Substitutions in a nanobody designed against ribosomal protein bS20

The target was small ribosomal subunit protein bS20 from Planctomycetota.

Target sequence: MPNIDSAKKRMRQDKKRHARNKWRKQRVREQIKTFLEALRVKDVAAAEAEYKKVCSILDKVSSTSTMHKNTAARKKSRLAARLNTLKAA

Starting nanobody, numbered sequentially along the chain: QVQLVESGGGLVQAGGSLRLSCAASGNIYPDDVMGWYRQTPGSQRELVATIFVYDLDSAGNTNYVDSVKGRFTISGDNAKNTVYLQMSSLKPEDTAVYYCNLEGDNEDDFGGKDYWGQGTQVTVSS

Backbone model:
């Protein structure tokens, strides 16, 4: 039955896309958590280094269908504001 | 899916204190941002304070609007996914509906997503 097989193929492809998006977002979350930890312990050098890694992964992920560029820009802006607050202290 | 339930609003005299609570349930991640907004009739919702979920237990990495600095404190309890707003030295100008917000992201959303509670009324009498 061709229509049933086409529906099964679409379901498998949707599962793969969902898993890839979940994996990409998990990596973003892990990198952001590492940055926030550097802010918590007030380690400016570590926070600056981790912020660059956060921006890199956000740029990469937002060039895909996983994350809108506007969402990535907002995340970068909020995290930059926290970094700037730490650096001014 | 995230659900937010506010509590702790009420009537208080100027100079008084209240503590608002917002319990969050659902998929909540450390890089999500929780916060409080307030709104008076005829105006847009105004940011009051925000905090990353990662920082709920430590009250680190917070952000406040200038008009509440030194009077309001955002904090939380990571184990309960609950954010608090301790309000002190309350003024009549603080009278508003206070809304809990979670700014999150999930695996299936291309864009980010804001979640809002139903709101809790705070009334400060002179």
């Amino acid at each position: 039955m061709p229509n049933i097989d086409s529906a099964k193929k679409r379901m498998r492809q949707d599962k793969k896309r969902h898993a890839r998006n979940k994996w990409r977002k998990q990596r973003v979350r892990e990198q952001i958590k590492t940055f926030l930890e550097a802010l918590r312990v007030k380690d400016v050098a570590a926070a600056e280094a981790e912020y660059k890694k956060v921006c890199s992964i956000l740029d990469k992920v937002s060039s895909t269908s996983t994350m809108h560029k506007n969402t990535a820009a907002r995340k970068k802006s909020r995290l930059a504001a926290r970094l700037n607050t730490l650096k001014a202290a | 899916q995230v659900q937010l339930v506010e509590s702790g609003g009420g009537l208080v005299q100027a100079g008084g204190s209240l503590r608002l609570s917002c319990a969050a349930s659902g998929n909540i991640y450390p890089d999500d941002v929780m916060g409080w907004y307030r709104q008076t009739p005829g105006s847009q919702r105004e940011l009051v304070a925000t905090i990353f979920v990662y920082d709920l237990d430590s009250a680190g990495n917070t952000n406040y609007v200038d008009s509440v600095k030194g009077r309001f404190t955002i904090s939380g309890d990571n184990a309960k996914n609950t954010v608090y707003l301790q309000m002190s030295s309350l003024k009549p100008e603080d009278t508003a509906v206070y809304y809990c917000n979670l700014e999150g992201d999930n695996e299936d959303d291309f864009g980010g997503k804001d979640y809002w509670g139903q709101g809790t009324q705070v009334t400060v009498s002179s």

All structures and binding outcomes described here were predicted by computation rather than measured.

The first variant was p.Asp105Pro, in the binder's CDR3. Asp105 formed a salt bridge with target Lys25 and a backbone hydrogen bond to target Arg29. The variant came out behind the starting design in the prediction and was dropped. It could not be placed reliably on the target. Proline lacks both a charge and a backbone NH, and it restricts loop shape; any of these could have mattered.

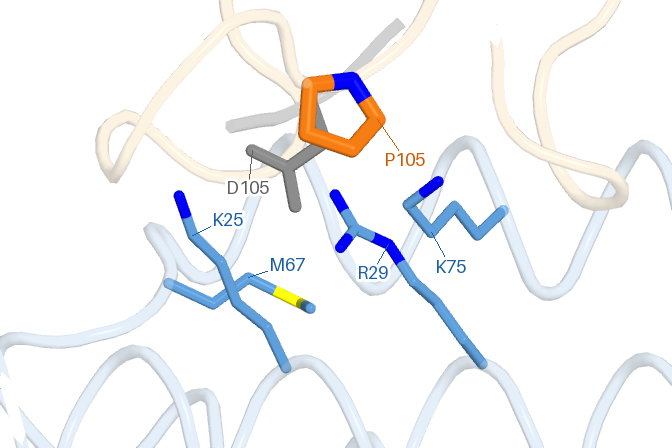
The p.Asp105Pro site with target Lys25, Arg29, Met67 and Lys75; in close-ups, the old side chain is gray, the new one orange and target residues blue. Dashes in these pictures mark polar contacts in a single prediction; the text follows the consensus of the predictions, so the two can differ.

Next door, p.Asn106Asp changed a binder residue that made a backbone hydrogen bond to target Lys25. This variant was a poorer predicted binder, so the starting design was retained. Its binding geometry was uncertain, leaving no clear explanation, although another negative charge may have disturbed an already acidic loop.

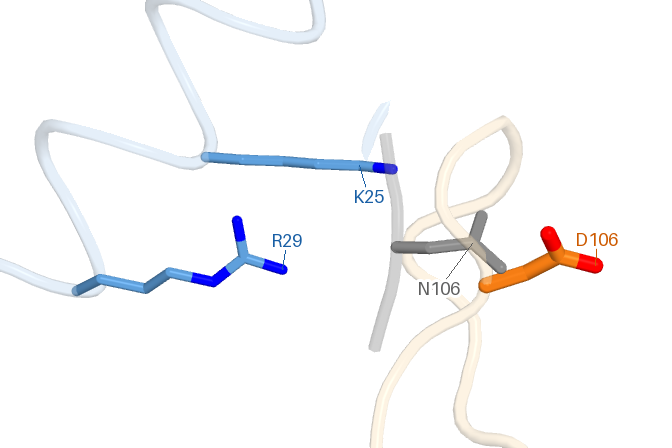
The p.Asn106Asp substitution with target Lys25 and Arg29.

Further along CDR3, p.Gly112Leu added a side chain where the binder only grazed Thr71 and Arg74 in a target helix. The modelled interaction got stronger, and this became the best design so far. Leu112 packed against both residues, while binder Asp105 gained a salt bridge to target Lys75. Leucine probably supplied a nonpolar surface for the threonine methyl group and the hydrocarbon stem of arginine.

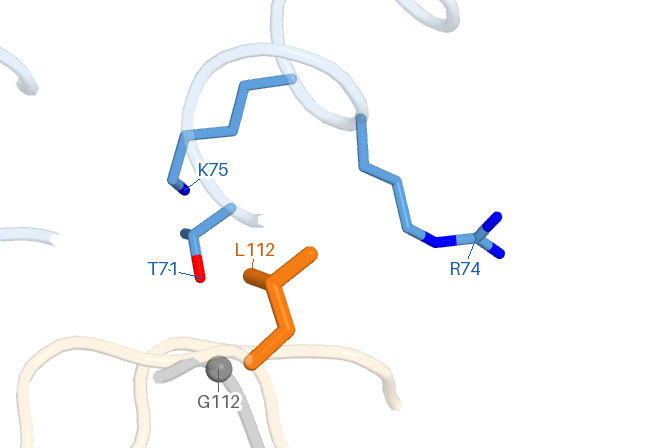
The p.Gly112Leu substitution with target Thr71, Arg74 and Lys75.

In CDR2, p.Ser58Trp replaced a binder serine that scarcely reached target Arg40. The substitution was expected to enhance affinity and was carried forward alongside Leu112. Trp58 lay against Arg40. A broad aromatic ring can cover an arginine side chain and attract its positive charge, which may account for the gain.

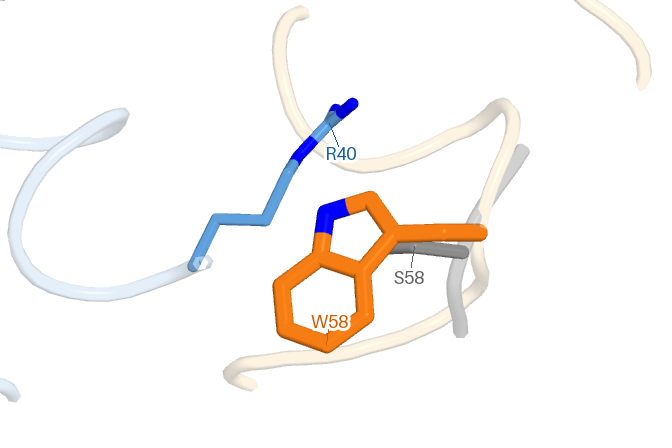
The p.Ser58Trp substitution with target Arg40.

The variant p.Phe110Tyr + p.Gly111Asp altered adjacent CDR3 residues. Binder Phe110 rested on the target loop from Ser65 to His68, with a hydrogen bond between its backbone and that of His68; Gly111 brushed target His68 and Thr71. The pair scored far above the best design so far in the prediction, and both were kept. Tyr110 preserved the phenylalanine's contacts, and Asp111 remained peripheral. Elsewhere, binder Pro30 and Phe52 gained packing on target Lys33 and Arg78, respectively, and binder Asp105 exchanged a salt bridge with Arg29 for one with Lys25. Subtle reseating or added negative charge may have helped, but neither substitution could be credited alone.

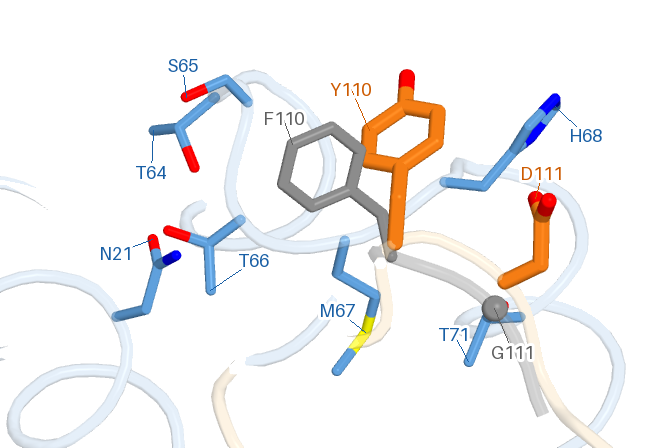
The p.Phe110Tyr + p.Gly111Asp pair with target Asn21, Thr64 to His68, and Thr71.

The substitution p.Asp55Gly removed a CDR2 side chain that by now only skimmed target Leu36 and Arg40. Predicted binding weakened, and Asp55 stayed. With glycine present, neighbouring binder Tyr54 lost its packing on target Glu37 and its backbone hydrogen bond to Arg40, and framework Asn61 left target Leu39. Aspartate may therefore have supported the loop's shape despite making little direct contact.

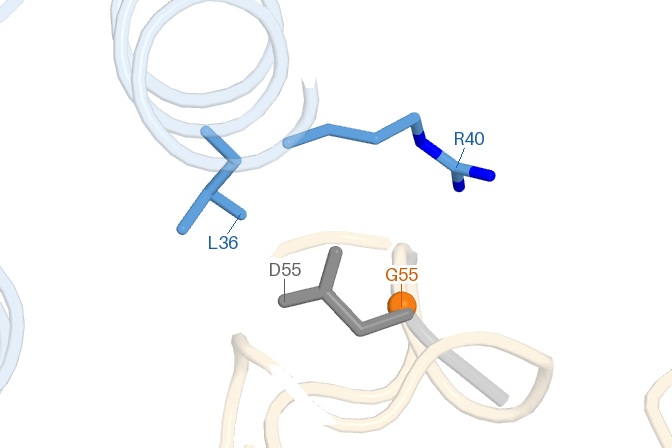
The p.Asp55Gly substitution with target Leu36 and Arg40.

In CDR1, p.Tyr29Arg replaced a binder ring that packed against target Arg29. The variant was a poorer predicted binder than the best design so far and was set aside. The new arginine still touched the target's arginine, but this brought like charges together. Repulsion and loss of the aromatic surface were both plausible costs.

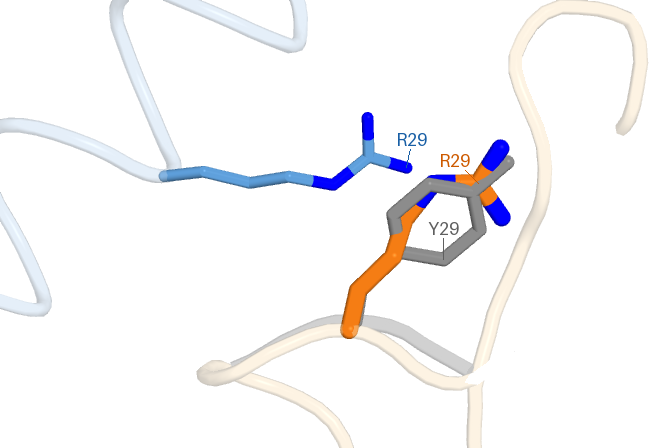
The binder's p.Tyr29Arg substitution with target Arg29.

The variant p.Glu107Gln neutralized a CDR3 residue that packed on target Lys22 and formed a salt bridge with target Arg29. Predicted affinity was essentially unchanged, and Glu107 was retained. Glutamine kept the packing but lost the salt bridge. That pairing was apparently dispensable, perhaps because binder Asp31 also engaged Arg29.

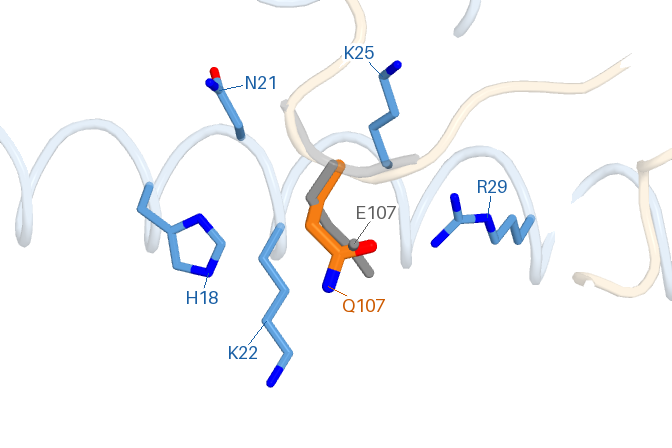
The p.Glu107Gln substitution with target His18, Asn21, Lys22, Lys25 and Arg29.

With p.Leu112Arg, a positive charge replaced the binder leucine that packed on target Thr71 and Arg74 and made a backbone hydrogen bond to Thr71. The modelled interaction got much weaker, so leucine stayed. Arg112 lost the Thr71 contacts and sat close to the positive charges of target Arg74 and Arg78. The earlier gain over glycine thus seemed to depend on nonpolar bulk rather than size alone.

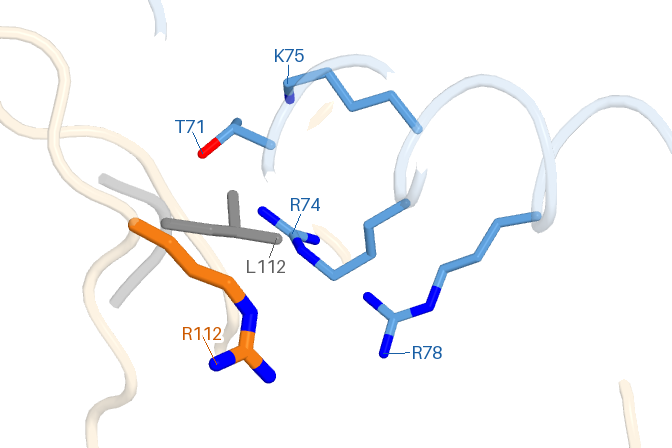
The p.Leu112Arg substitution with target Thr71, Arg74, Lys75 and Arg78.

The variant p.Tyr29Arg + p.Asp31Thr combined two CDR1 substitutions. Binder Tyr29 lay against target Arg29, while binder Asp31 formed salt bridges with target Arg29 and Lys75 and packed on Ile32. The pair came out far behind the best design so far in the prediction and was discarded. The arginines again met, and Thr31 touched target Arg29, Ile32 and Lys33 without any charge pairing. Since p.Tyr29Arg alone had cost less, losing the aspartate probably added to the penalty.

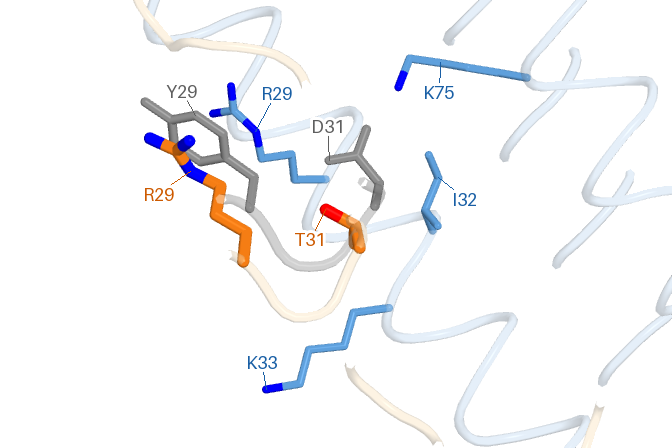
The p.Tyr29Arg + p.Asp31Thr pair with target Arg29, Ile32, Lys33 and Lys75.

The substitution p.Tyr110Trp enlarged the binder ring that lay along target Ser65 to His68, where its backbone bonded to that of His68. It was expected to reduce affinity greatly and was not kept. Trp110 retained Thr66 and Met67, reached target Arg24, Lys25 and Val28, and made hydrogen bonds to Thr66 and Thr71, but it lost Ser65 and His68. The larger ring apparently could not sit as tyrosine did, and its new contacts did not compensate.

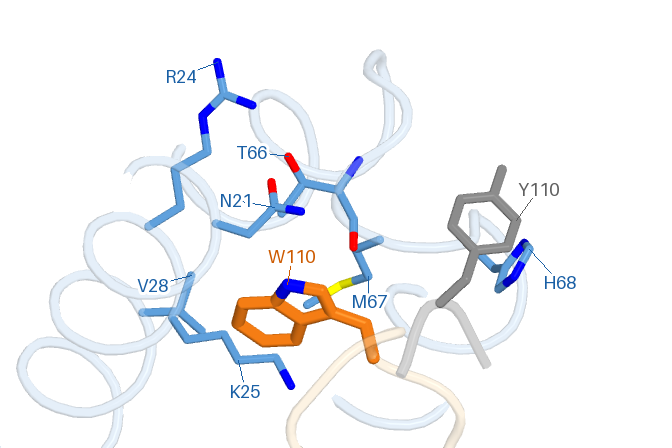
The p.Tyr110Trp substitution with target Asn21, Arg24, Lys25, Val28 and Thr66 to His68.

In p.Tyr29Val, a small branched side chain replaced the binder tyrosine resting on target Arg29. This variant was a much poorer predicted binder, and tyrosine was retained. No dependable arrangement of the complex emerged. Valine introduced no charge, so the two replacements tried here together suggested that the aromatic ring itself was valuable.

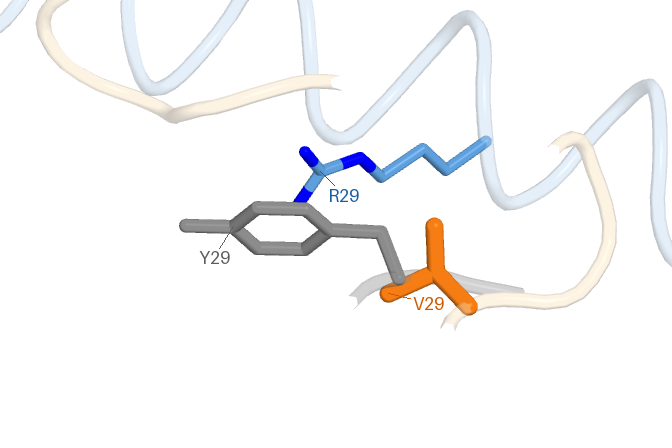
The binder's p.Tyr29Val substitution with target Arg29.

The variant p.Asp105Thr changed the CDR3 aspartate that now bridged target Lys25 and Lys75 and made a backbone hydrogen bond to target Arg29. In the prediction it scored far below the best design so far, which was left unchanged. Thr105 made only glancing contact with Arg29 and Lys75, and binder Asn106 lost its hydrogen bond to Lys25. As with proline, removing the carboxylate probably deprived the loop of an anchor among these basic residues.

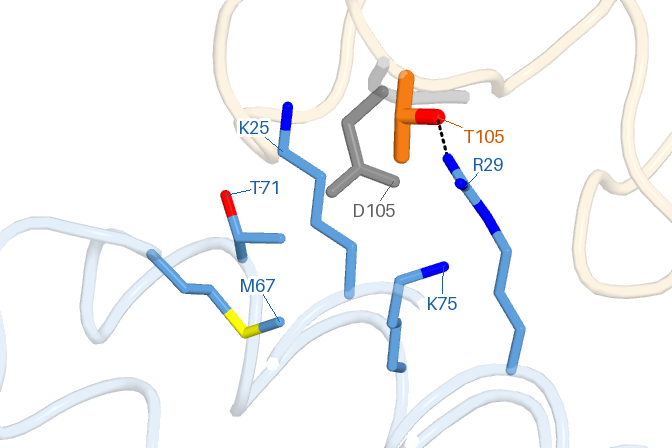
The p.Asp105Thr substitution with target Lys25, Arg29, Met67, Thr71 and Lys75.

Also in CDR3, p.Glu103Trp replaced a binder glutamate that packed on target Arg74 and formed salt bridges with Arg74 and Arg78. The modelled interaction weakened sharply, and the variant was dropped. Trp103 spread across target Thr71, Arg74, Lys75 and Arg78, but the salt bridges were gone. Unlike the site at Arg40, where tryptophan had replaced a serine, this patch already had a charged partner that wider packing seemed unable to match.

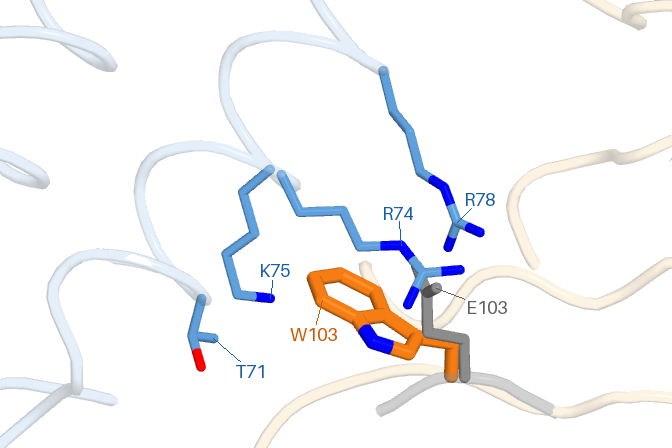
The p.Glu103Trp substitution with target Thr71, Arg74, Lys75 and Arg78.

The substitution p.Tyr110Asn put a small polar residue in place of the binder ring covering target Ser65 to His68. The variant came out behind in the prediction, so Tyr110 stayed. Asn110 kept the backbone hydrogen bond with His68 and added one to target Thr71, but packed only on Met67. Taken with the tryptophan result, this suggested that the site suited a single aromatic ring spanning the loop.

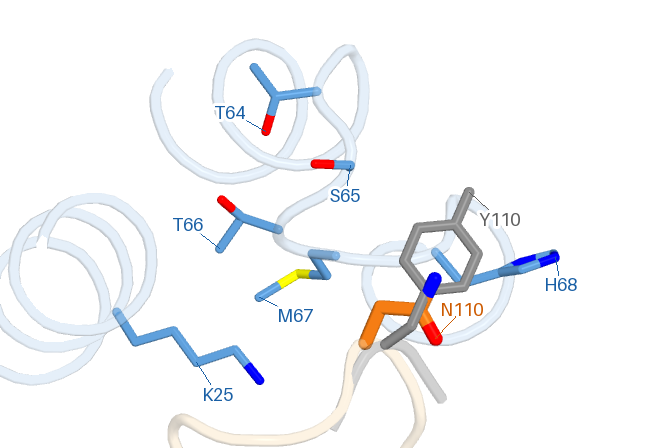
The p.Tyr110Asn substitution with target Lys25 and Thr64 to His68.

In CDR2, p.Tyr54Ala shortened a binder residue that packed on target Lys33, Leu36 and Glu37, hydrogen-bonded to Glu37 and made a backbone hydrogen bond to Arg40. The variant scored about level with the best design so far in the prediction and was not adopted. Ala54 retained only a faint contact with Leu36. The contacts did not explain this tolerance, a reminder that a well-connected residue need not contribute much net binding energy.

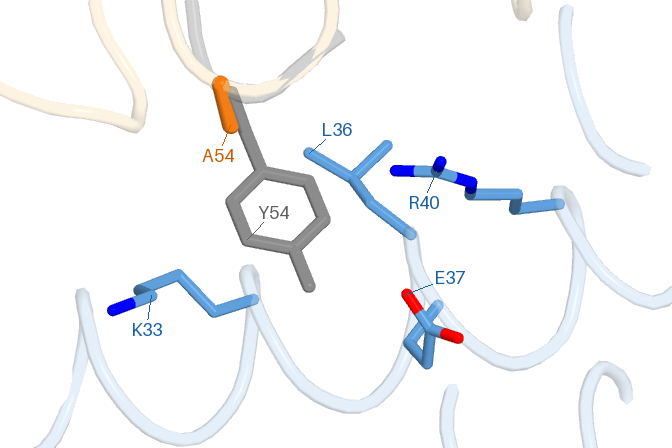
The p.Tyr54Ala substitution with target Lys33, Leu36, Glu37 and Arg40.

The variant p.Val33Gln lengthened a CDR1 side chain that packed on target Arg78. Expected affinity hardly moved, and valine was kept. Gln33 maintained that packing and added a hydrogen bond to target Arg82, while new backbone hydrogen bonds appeared elsewhere. These may simply have offset the cost of taking polar groups out of water.

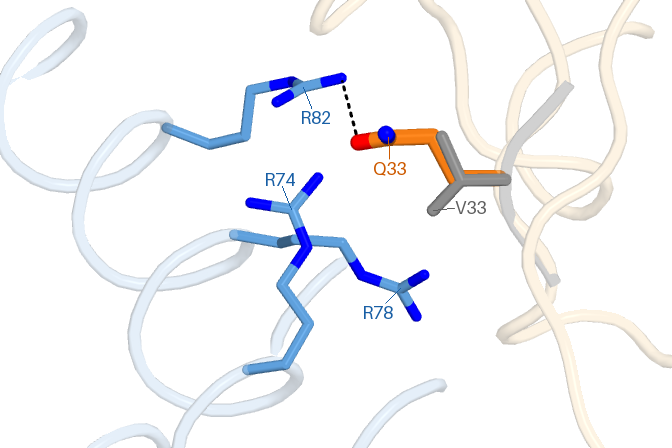
The p.Val33Gln substitution with target Arg74, Arg78 and Arg82.

The substitution p.Asp31Tyr exchanged the binder aspartate that paired with target Arg29 and Lys75, and touched Ile32, for a bulky neutral ring. It was expected to reduce affinity severely and was rejected. The variant had no reliable placement on the target. Crowding was possible, but loss of negative charge would also fit the earlier result with threonine.

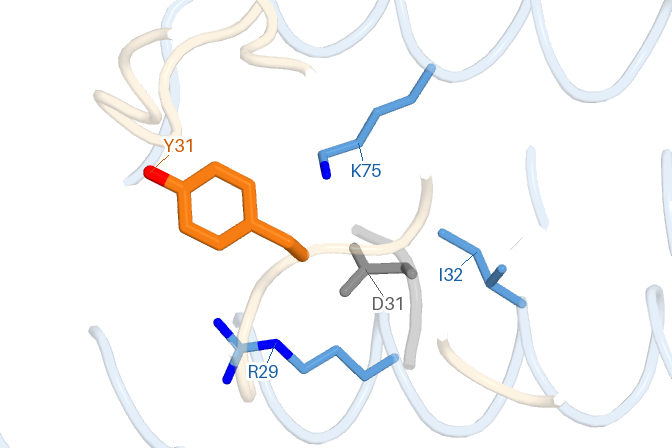
The p.Asp31Tyr variant laid onto the earlier design's pose, with target Arg29, Ile32 and Lys75.

The best design overall was p.Ser58Trp + p.Phe110Tyr + p.Gly111Asp + p.Gly112Leu. It was a far better predicted binder than the starting nanobody, and its interface was modelled with confidence.

Final sequence: QVQLVESGGGLVQAGGSLRLSCAASGNIYPDDVMGWYRQTPGSQRELVATIFVYDLDWAGNTNYVDSVKGRFTISGDNAKNTVYLQMSSLKPEDTAVYYCNLEGDNEDDYDLKDYWGQGTQVTVSS

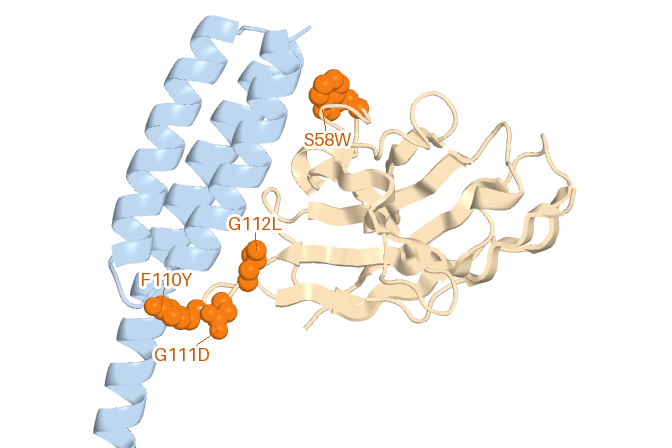
The final complex, with the target pale blue, the binder pale orange and side chains that differ from the start shown as orange spheres.

Against this basic, largely helical surface, the predictions favored acidic side chains at particular binder positions: Asp31 facing target Arg29 and Lys75, Glu103 facing Arg74 and Arg78, and Asp105 between Lys25 and Lys75. Negative charge was not useful everywhere, since it was dispensable at binder position 107 and unfavorable at 106.

Around these anchors, the predictions favored aromatic binder residues against target arginines, with Tyr29 on Arg29 and Trp58 on Arg40, and nonpolar Leu112 on Thr71 and Arg74. The target's Ser65 to His68 loop was best served by a single ring at binder position 110, with tyrosine and Asp111 favored as a pair. Binder Phe52 packed on target Leu36, Arg78, Leu79 and Arg82 but was never varied, while positions 33 and 54 tolerated the replacements tried. The predictions disfavored arginine at binder positions 29 and 112, loss of the acidic anchors, glycine at 55, valine at 29, and either tryptophan or asparagine at 110.